An aspartate on a loop of the target, sodium/calcium exchanger regulatory protein 1-like 3 from Pleocyemata, lay among the side chains of a starting nanobody, with a methionine-rich helical surface and several arginines also in the site. All structures and binding effects described here were computed, and only experiment could confirm them.

Target sequence: MVQFNGTYKMEKNENLEALLEVMEVGMIMRKIALMTKPKVEVKVDDDDTWTIITHGLRRTVTWKFSLGEEKEFTSLDGNKFKASFTLEGDKLIRHNNGGNEAQLDFVREFTDYGIIQHITHRPTGTKCTRTFKRV

Starting nanobody: QVKLQESGGGLVQPGGSLRLSCASSVPNFGSFIFGWYRQAPGKQRELVAGILDEENSHYADSVKGRFTISRDDAKNTVFLQMNSLTTEDTAVYYCNALNLYSDSIYQYWGQGTQVTVSS

This is the structural model for those sequences.
């Protein structure tokens, strides 16, 4: 039985550089990106309300939602988007709702070790994973 | 919306200097990695410098020792100091912001500023 609640720290990227390359990110920026280590906090309340706090370099973003609920969220870059989240087993799946052809799909898989974030670039099918360790 | 606006381009003689600025309206400026790219006519866009923080900056070999990238988080501005310019540095220079800190990966581009190195 996987526990969702916790604090998770970025530990490892697999194929992130290939994903960034198809997004036309230059090599120096790709190498710098591999040095970043974000932190995420997850809390699921008794009423199944989710809180996800993402810690960037100097700022945090808090998302609060119920599964299946369409809401407007603000990302770390200040962009607003509409999405809903579903849980399929141990996988939290983001469903973007509304107009923007988001090029990336995101799935957070909770494991005993932490979170495996699965990212797919839709136009090319390029996939990467980002592994966060439970701390 | 994320908005990047470059300034400081222009015409300069070989051996001269220019300082490019990139003003950013992103609310979480400190969460971004910034880079300067350039594109000369008929060539592919190339990265010339990138910066994570004040202690972590990296440069293409063609500009090492001549260009310095810096960021001023209090002013939400990224700079590129360009010294000892040659005609090979003539290009449109673009500011770029990259964010990896959530379940999103976003990249933003400025509109570019022209740098022309000519006698």
């Amino acid at each position: 039985m996987v526990q969702f609640n916790g604090t998770y720290k970025m530990e490892k990227n697999e194929n992130l550089e290939a994903l960034l390359e198809v997004m036309e990110v230059g090599m120096i920026m790709r190498k710098i990106a591999l040095m970043t280590k974000p932190k995420v906090e997850v809390k699921v309340d008794d009423d199944d309300t989710w809180t996800i706090i993402t810690h960037g370099l100097r700022r945090t973003v808090t998302w609060k939602f119920s599964l299946g609920e369409e809401k407007e969220f603000t990302s770390l870059d200040g962009n607003k988007f509409k999405a809903s989240f579903t849980l399929e087993g141990d996988k939290l799946i983001r469903h973007n709702n509304g107009g923007n052809e988001a090029q990336l799909d995101f799935v957070r898989e909770f494991t005993d070790y932490g979170i495996i974030q699965h990212i797919t670039h839709r136009p090319t099918g390029t996939k990467c994973t980002r592994t966060f360790k439970r701390v | 919306q994320v908005k990047l606006q470059e300034s400081g381009g222009g015409l300069v003689q070989p051996g001269g200097s220019l300082r490019l600025s990139c003003a950013s309206s992103v609310p979480n400026f400190g969460s971004f990695i910034f880079g300067w790219y350039r594109q000369a006519p008929g060539k592919q866009r190339e990265l010339v410098a990138g910066i994570l923080d004040e202690e972590n900056s990296h440069y293409a070999d063609s500009v090492k020792g001549r260009f310095t990238i810096s960021r001023d988080d209090a002013k939400n501005t990224v700079f590129l100091q360009m010294n000892s310019l040659t005609t090979e540095d003539t290009a449109v220079y673009y500011c770029n912001a990259l964010n990896l800190y959530s379940d999103s990966i976003y990249q933003y581009w400025g509109q570019g500023t022209q740098v022309t190195v000519s006698s």

Numbering runs sequentially along each chain rather than by an antibody scheme. Mutations always refer to the nanobody, and each trial was compared with the baseline, the best design up to that point.

The first trial was F32Y/Y59F/Y101W/Y106L. Phe32 and Tyr106 had rested on target Asp77, Tyr59 had grazed target Ile28, and Tyr101 in CDR3 had lain against target Thr36, Pro38, Gly56, Leu57 and Leu76. Predicted binding was reduced. The complex could not be placed reliably, so no contacts explained the loss.

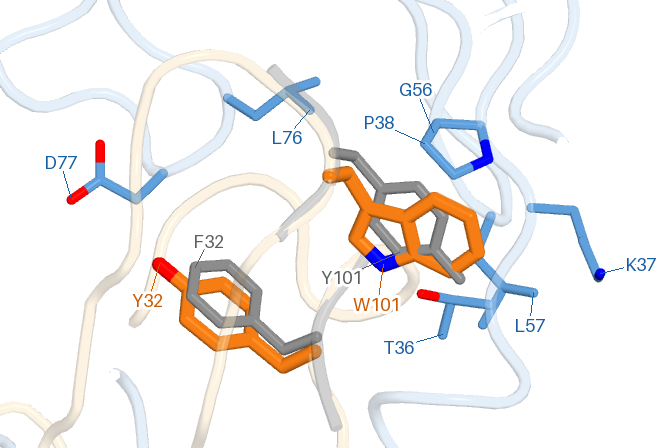
Y101W and F32Y near target Thr36, Pro38, Leu76 and Asp77, with old side chains gray, new ones orange and target residues blue. Each close-up shows one of several predicted models, with close polar atoms joined by dashes; the text counts only contacts that most of the models share.

I33S/L100Y/Y101R/Y108G changed Tyr101 along with Ile33, which touched target Met29, Ile32 and Ala33, Leu100, which met target Ala33 and Arg130, and Tyr108, which hydrogen-bonded to target Asp77 and Asn79. The design came out far behind in the prediction. Its pose was uncertain, though removing both hydrophobic and polar contacts may have been costly.

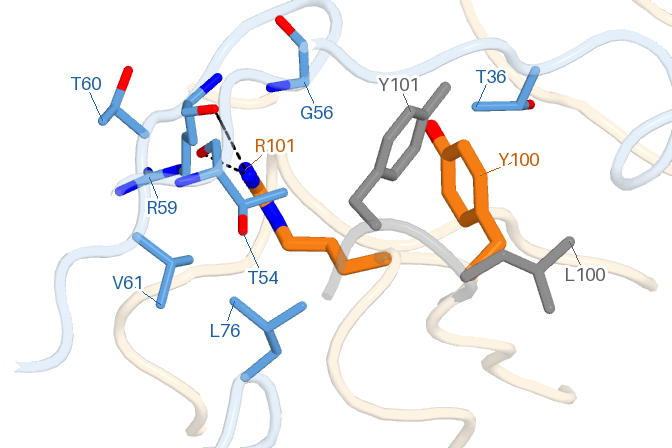
Y101R and L100Y near target Thr36, Thr54, Arg59 and Leu76.

In G50F/Y101H/D103M/Q107N, Gly50 had skimmed the target helix around Met29, Asp103 had formed salt bridges with target Arg94 and Arg108, and Gln107 had hydrogen-bonded to the backbone of target Met23. With Tyr101 also replaced, the set was predicted to be harmful. Again no dependable pose emerged, and the lost charge pairing was only one possible cause.

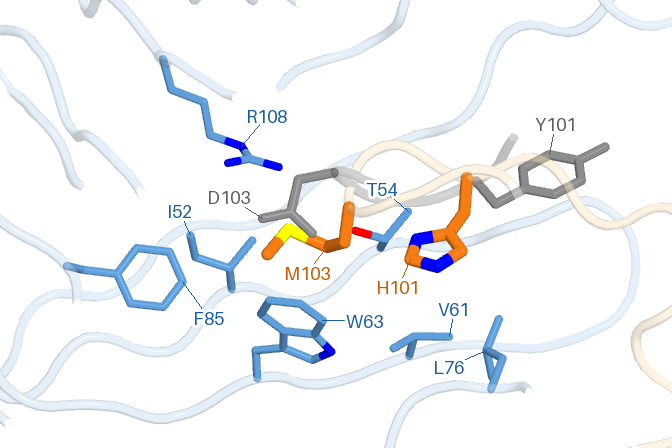
D103M and Y101H near target Thr54, Trp63, Leu76 and Arg108.

Y101D/Y106R replaced the CDR3 tyrosines lying against target Leu76 and Asp77, respectively. Predicted binding was greatly improved, and this became the baseline. Asp101 touched target Thr54 and Leu76 and made a backbone hydrogen bond to target Arg130, while Arg106 met target Asn79. Nanobody Asp103 gained a hydrogen bond to target Thr54. A smaller residue at 101 may have let the loop settle, and arginine suited the acidic surroundings, but neither mutation was tested alone.

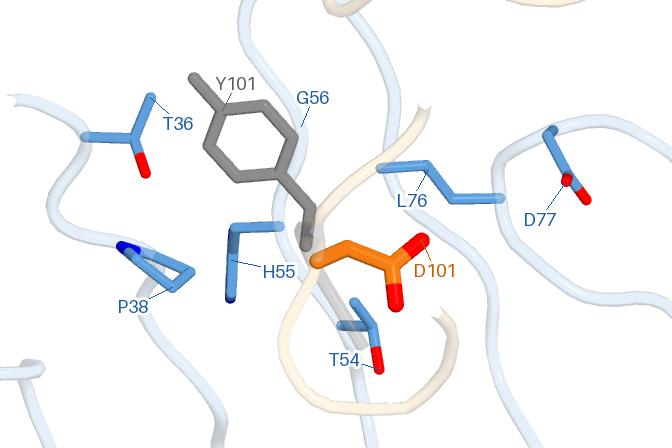
Y101D near target Thr36, Pro38, Thr54 and Leu76.

G30E placed a side chain in CDR1 where glycine had only brushed target Leu57. It came out ahead in the prediction and was kept. Glu30 lay against target Leu57 and Arg58, probably benefiting from the added contact and the nearby positive charge, although no salt bridge appeared.

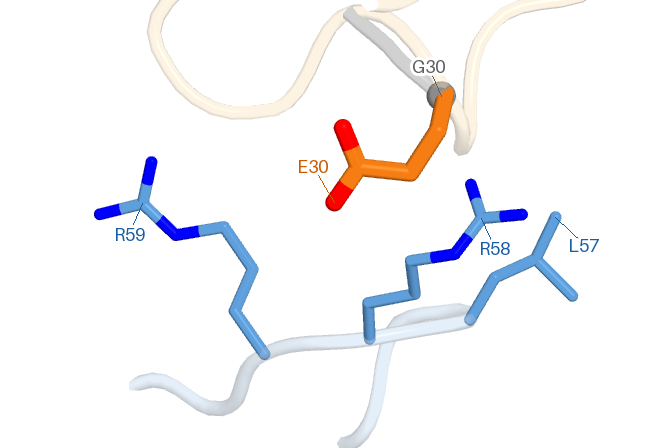
G30E beside target Leu57, Arg58 and Arg59.

E30M/S31R/N56H/N99T altered that glutamate, Ser31 (hydrogen-bonded to the backbone of target Leu57), Asn56 (on target Met35) and Asn99 (on target Asp77). Predicted binding was sharply reduced. His56 and Thr99 kept their partners, but Met30 touched only target Arg58, and Arg31 gave up the hydrogen bond while meeting target Gly56 and Leu76. Making CDR1 more positive beside an arginine-bearing loop plausibly contributed.

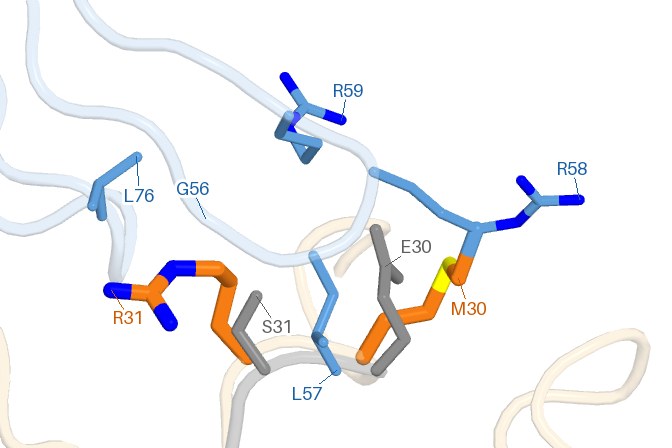
S31R and E30M beside target Gly56, Leu57, Arg58 and Leu76.

S31D/H58G/D101S/S102A changed Ser31, still bonded to target Leu57, His58 on target Ile32, and the CDR3 residues Asp101 and Ser102, whose backbones bonded to target Arg130 and to target Arg108 and Gln117, respectively. Predicted binding was improved, and all four mutations entered the baseline. Asp31 retained the hydrogen bond and added contact with target Gly56, whereas Gly58 hardly reached the helix. Ser101 and Ala102 preserved the backbone bonds, suggesting that these did not need the old side chains. No single mutation could be credited.

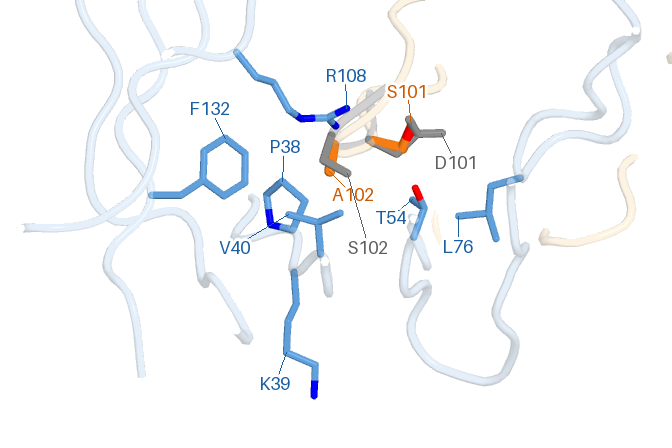
S102A and D101S near target Thr54, Leu76, Arg108 and Phe132.

Before P27D/L52T, Pro27 in CDR1 had rested on target Arg59 and Asp77, and Leu52 in CDR2 on target Ile32. The pair was predicted to be very harmful. Asp27 scarcely reached target Arg59, while Thr52 still met target Ile32. Losing the rigid proline, putting a carboxylate near target Asp77, or shrinking a hydrophobic contact could each have mattered.

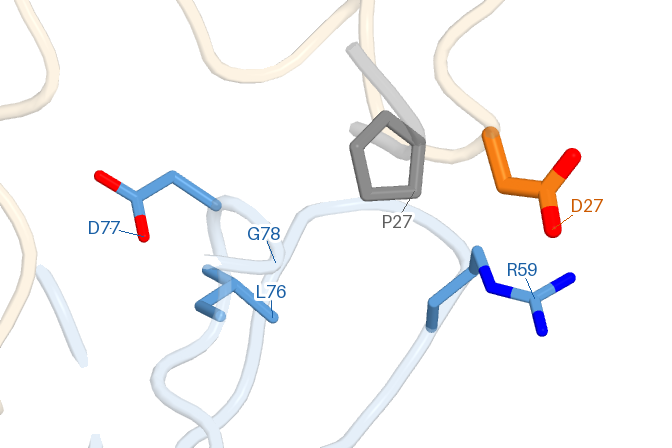
P27D near target Arg59, Leu76 and Asp77.

E30Y/D31Y/S104R/I105Y replaced the CDR1 acids along target Gly56 to Arg58, Ser104 at the fringe of target Ser75, and Ile105 against target Met23 and Leu104. This design fell far behind in the prediction. Tyr105 nevertheless touched target Leu19, Leu104, Phe106 and Ile119 and hydrogen-bonded to target Arg130, and Arg104 met target Ser75. The CDR1 tyrosines stayed in contact, but the negative charges and the bond to target Leu57 were gone, which may have outweighed the extra packing.

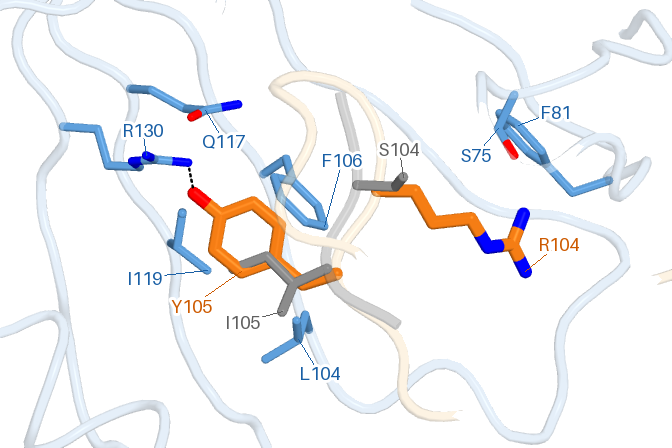
I105Y and S104R among target Ser75, Leu104, Phe106, Ile119 and Arg130.

I33V/G50V/L98D/N99Y mainly concerned the helical face, where Ile33 and Leu98 shared target Met29, Leu98 also touched target Val25, and Gly50 lay nearby; Asn99 sat on target Asp77. Predicted binding was greatly reduced. The nanobody shifted, and Val33 lost target Ile32 and Ala33, while Val50 met target Ile28 and Tyr99 added target Leu76. Asp98 hydrogen-bonded to the backbone of target Gly26, but its charge probably suited this nonpolar patch poorly.

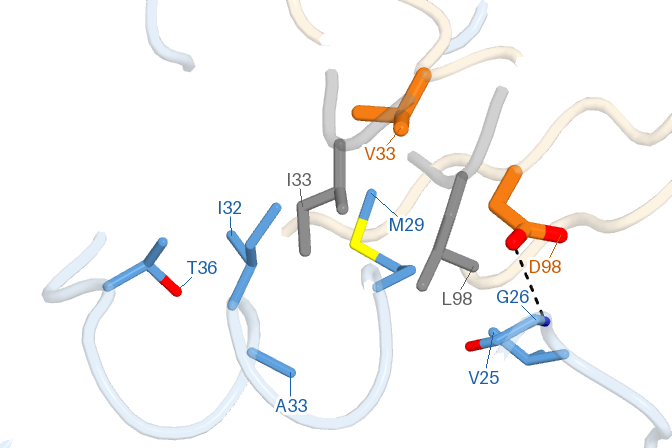
L98D and I33V against target Val25, Gly26, Met29 and Ile32.

L100Y enlarged a CDR3 leucine that touched target Leu16, Ala33 and Arg130. Predicted binding was essentially unchanged, and the baseline stood. The ring reached target Thr36 and Pro38 but left target Arg130, apparently an even exchange.

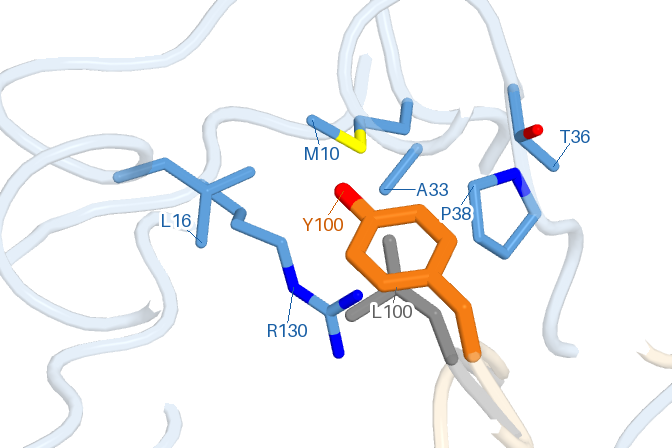
L100Y among target Leu16, Ala33, Thr36, Pro38 and Arg130.

S57E changed a CDR2 serine in only marginal contact with target Ile32. It was predicted to be harmless, with no gain to carry forward. Glutamate remained just as peripheral, presumably leaving its charge in solvent.

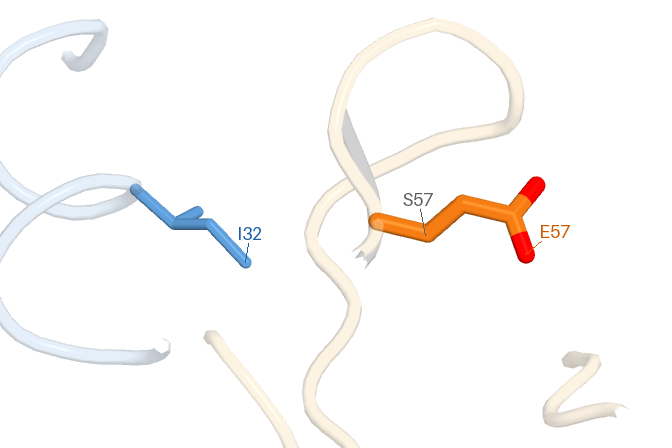
S57E near target Ile32.

G58F put a ring where glycine had just skirted target Ile28 and Ile32. The design came out behind in the prediction. Phe58 contacted both isoleucines and target Met35, yet nanobody Tyr37 and Leu98 lost target Met29, and Asn99 lost target Asp77. Its bulk may have disturbed the fit elsewhere, consistent with the earlier acceptance of glycine in place of histidine.

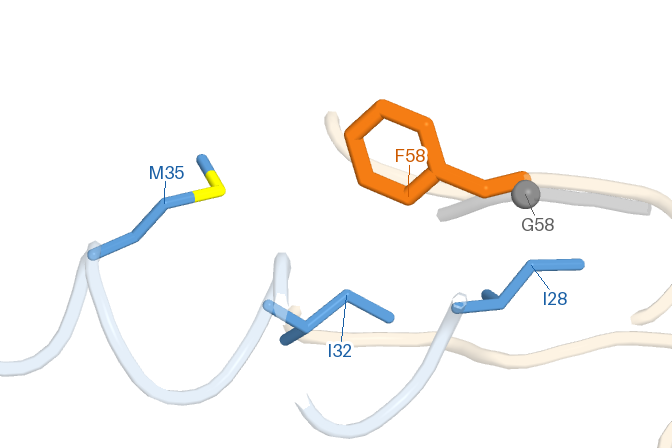
G58F against target Ile28, Ile32 and Met35.

In L52P/Y59L/S101Q/S104R, Leu52 had touched target Ile32, Ser101 had bonded through its backbone to target Arg130, and Tyr59 and Ser104 had been peripheral. Predicted binding was reduced. Arg104 formed salt bridges with target Asp77 and Glu101, Gln101 added target Leu76, and Pro52 and Leu59 kept the old contacts. However, nanobody Tyr37 lost target Met29 and Asn56 lost target Met35, so a looser hold on the helix may have offset the new charge pairs.

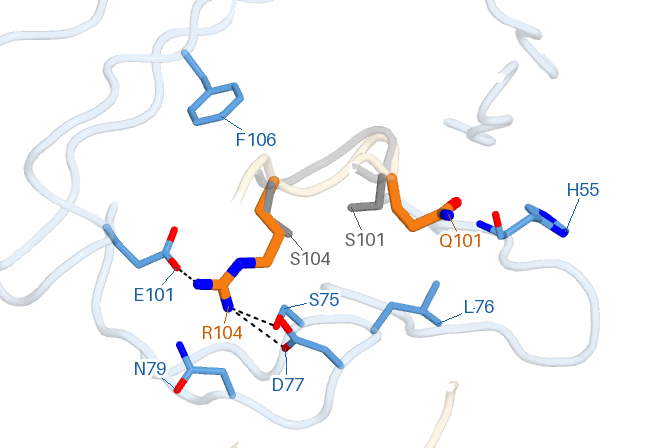
S104R and S101Q near target Ser75, Leu76, Asp77 and Glu101.

L100V/S101W/A102S/R106Y reworked CDR3, where Leu100 and Ser101 met target Arg130, the Ala102 backbone bonded to target Arg108 and Gln117, and Arg106 now formed salt bridges with target Asp77 and Glu101. The combination was predicted to be harmful. Val100 bonded through its backbone to target Arg130, Trp101 occupied the patch once held by Tyr101, and Ser102 turned to target Asp77, abandoning its former bonds. Tyr106 could not replace the salt bridges. A rearranged loop and the lost charge were both plausible causes.

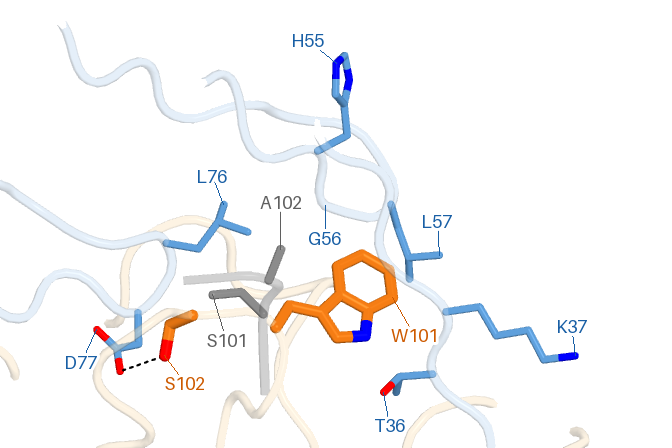
S101W and A102S near target Thr36, Leu57, Leu76 and Asp77.

L100V alone shortened the side chain lying on target Leu16, Ala33 and Arg130. It came out level in the prediction and was not adopted. Valine only grazed those residues, suggesting that their packing here mattered little and that this mutation alone did not explain the preceding loss.

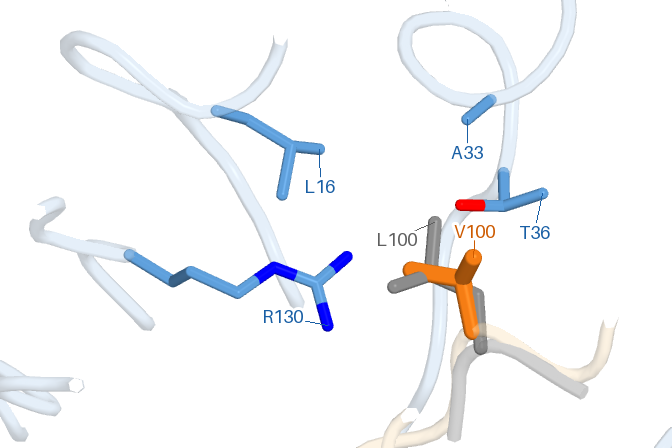
L100V near target Leu16, Ala33, Thr36 and Arg130.

The best design overall carried G30E/S31D/H58G/Y101S/S102A/Y106R. Its interface was modelled with confidence, and its predicted binding was greatly improved over the start.

Final nanobody: QVKLQESGGGLVQPGGSLRLSCASSVPNFEDFIFGWYRQAPGKQRELVAGILDEENSGYADSVKGRFTISRDDAKNTVFLQMNSLTTEDTAVYYCNALNLSADSIRQYWGQGTQVTVSS

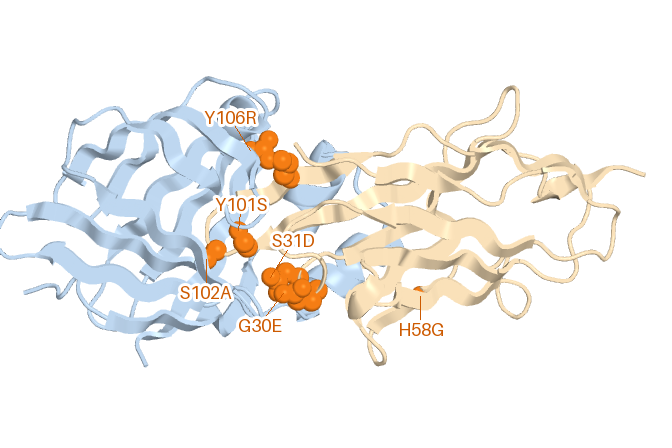
The final complex, with the target pale blue, the nanobody pale orange and side chains that differ from the start as orange spheres.

The predictions favored a nanobody with hydrophobic Ile33, Leu47, Leu52 and Leu98 on the surface around target Met29 and Ile32, and Ile105 against target Met23 and Leu104. They favored small residues at nanobody positions 101 and 102, whose backbones bonded to target Arg130, Arg108 and Gln117, with Asp103 alongside. Acidic residues at 30 and 31 suited the loop bearing target Arg58, while Pro27, Tyr108 and positively charged Arg106 surrounded target Asp77. Among the retained mutations, only G30E was shown to help the prediction on its own. Nanobody position 57 tolerated glutamate, and position 100 accepted valine or tyrosine. The predictions argued against a bulky ring at 58 and, less directly because they came from combined mutations, against large residues at 101, charge at 98 and loss of the CDR1 acids. Added contacts were no sure gain, particularly when existing ones were displaced.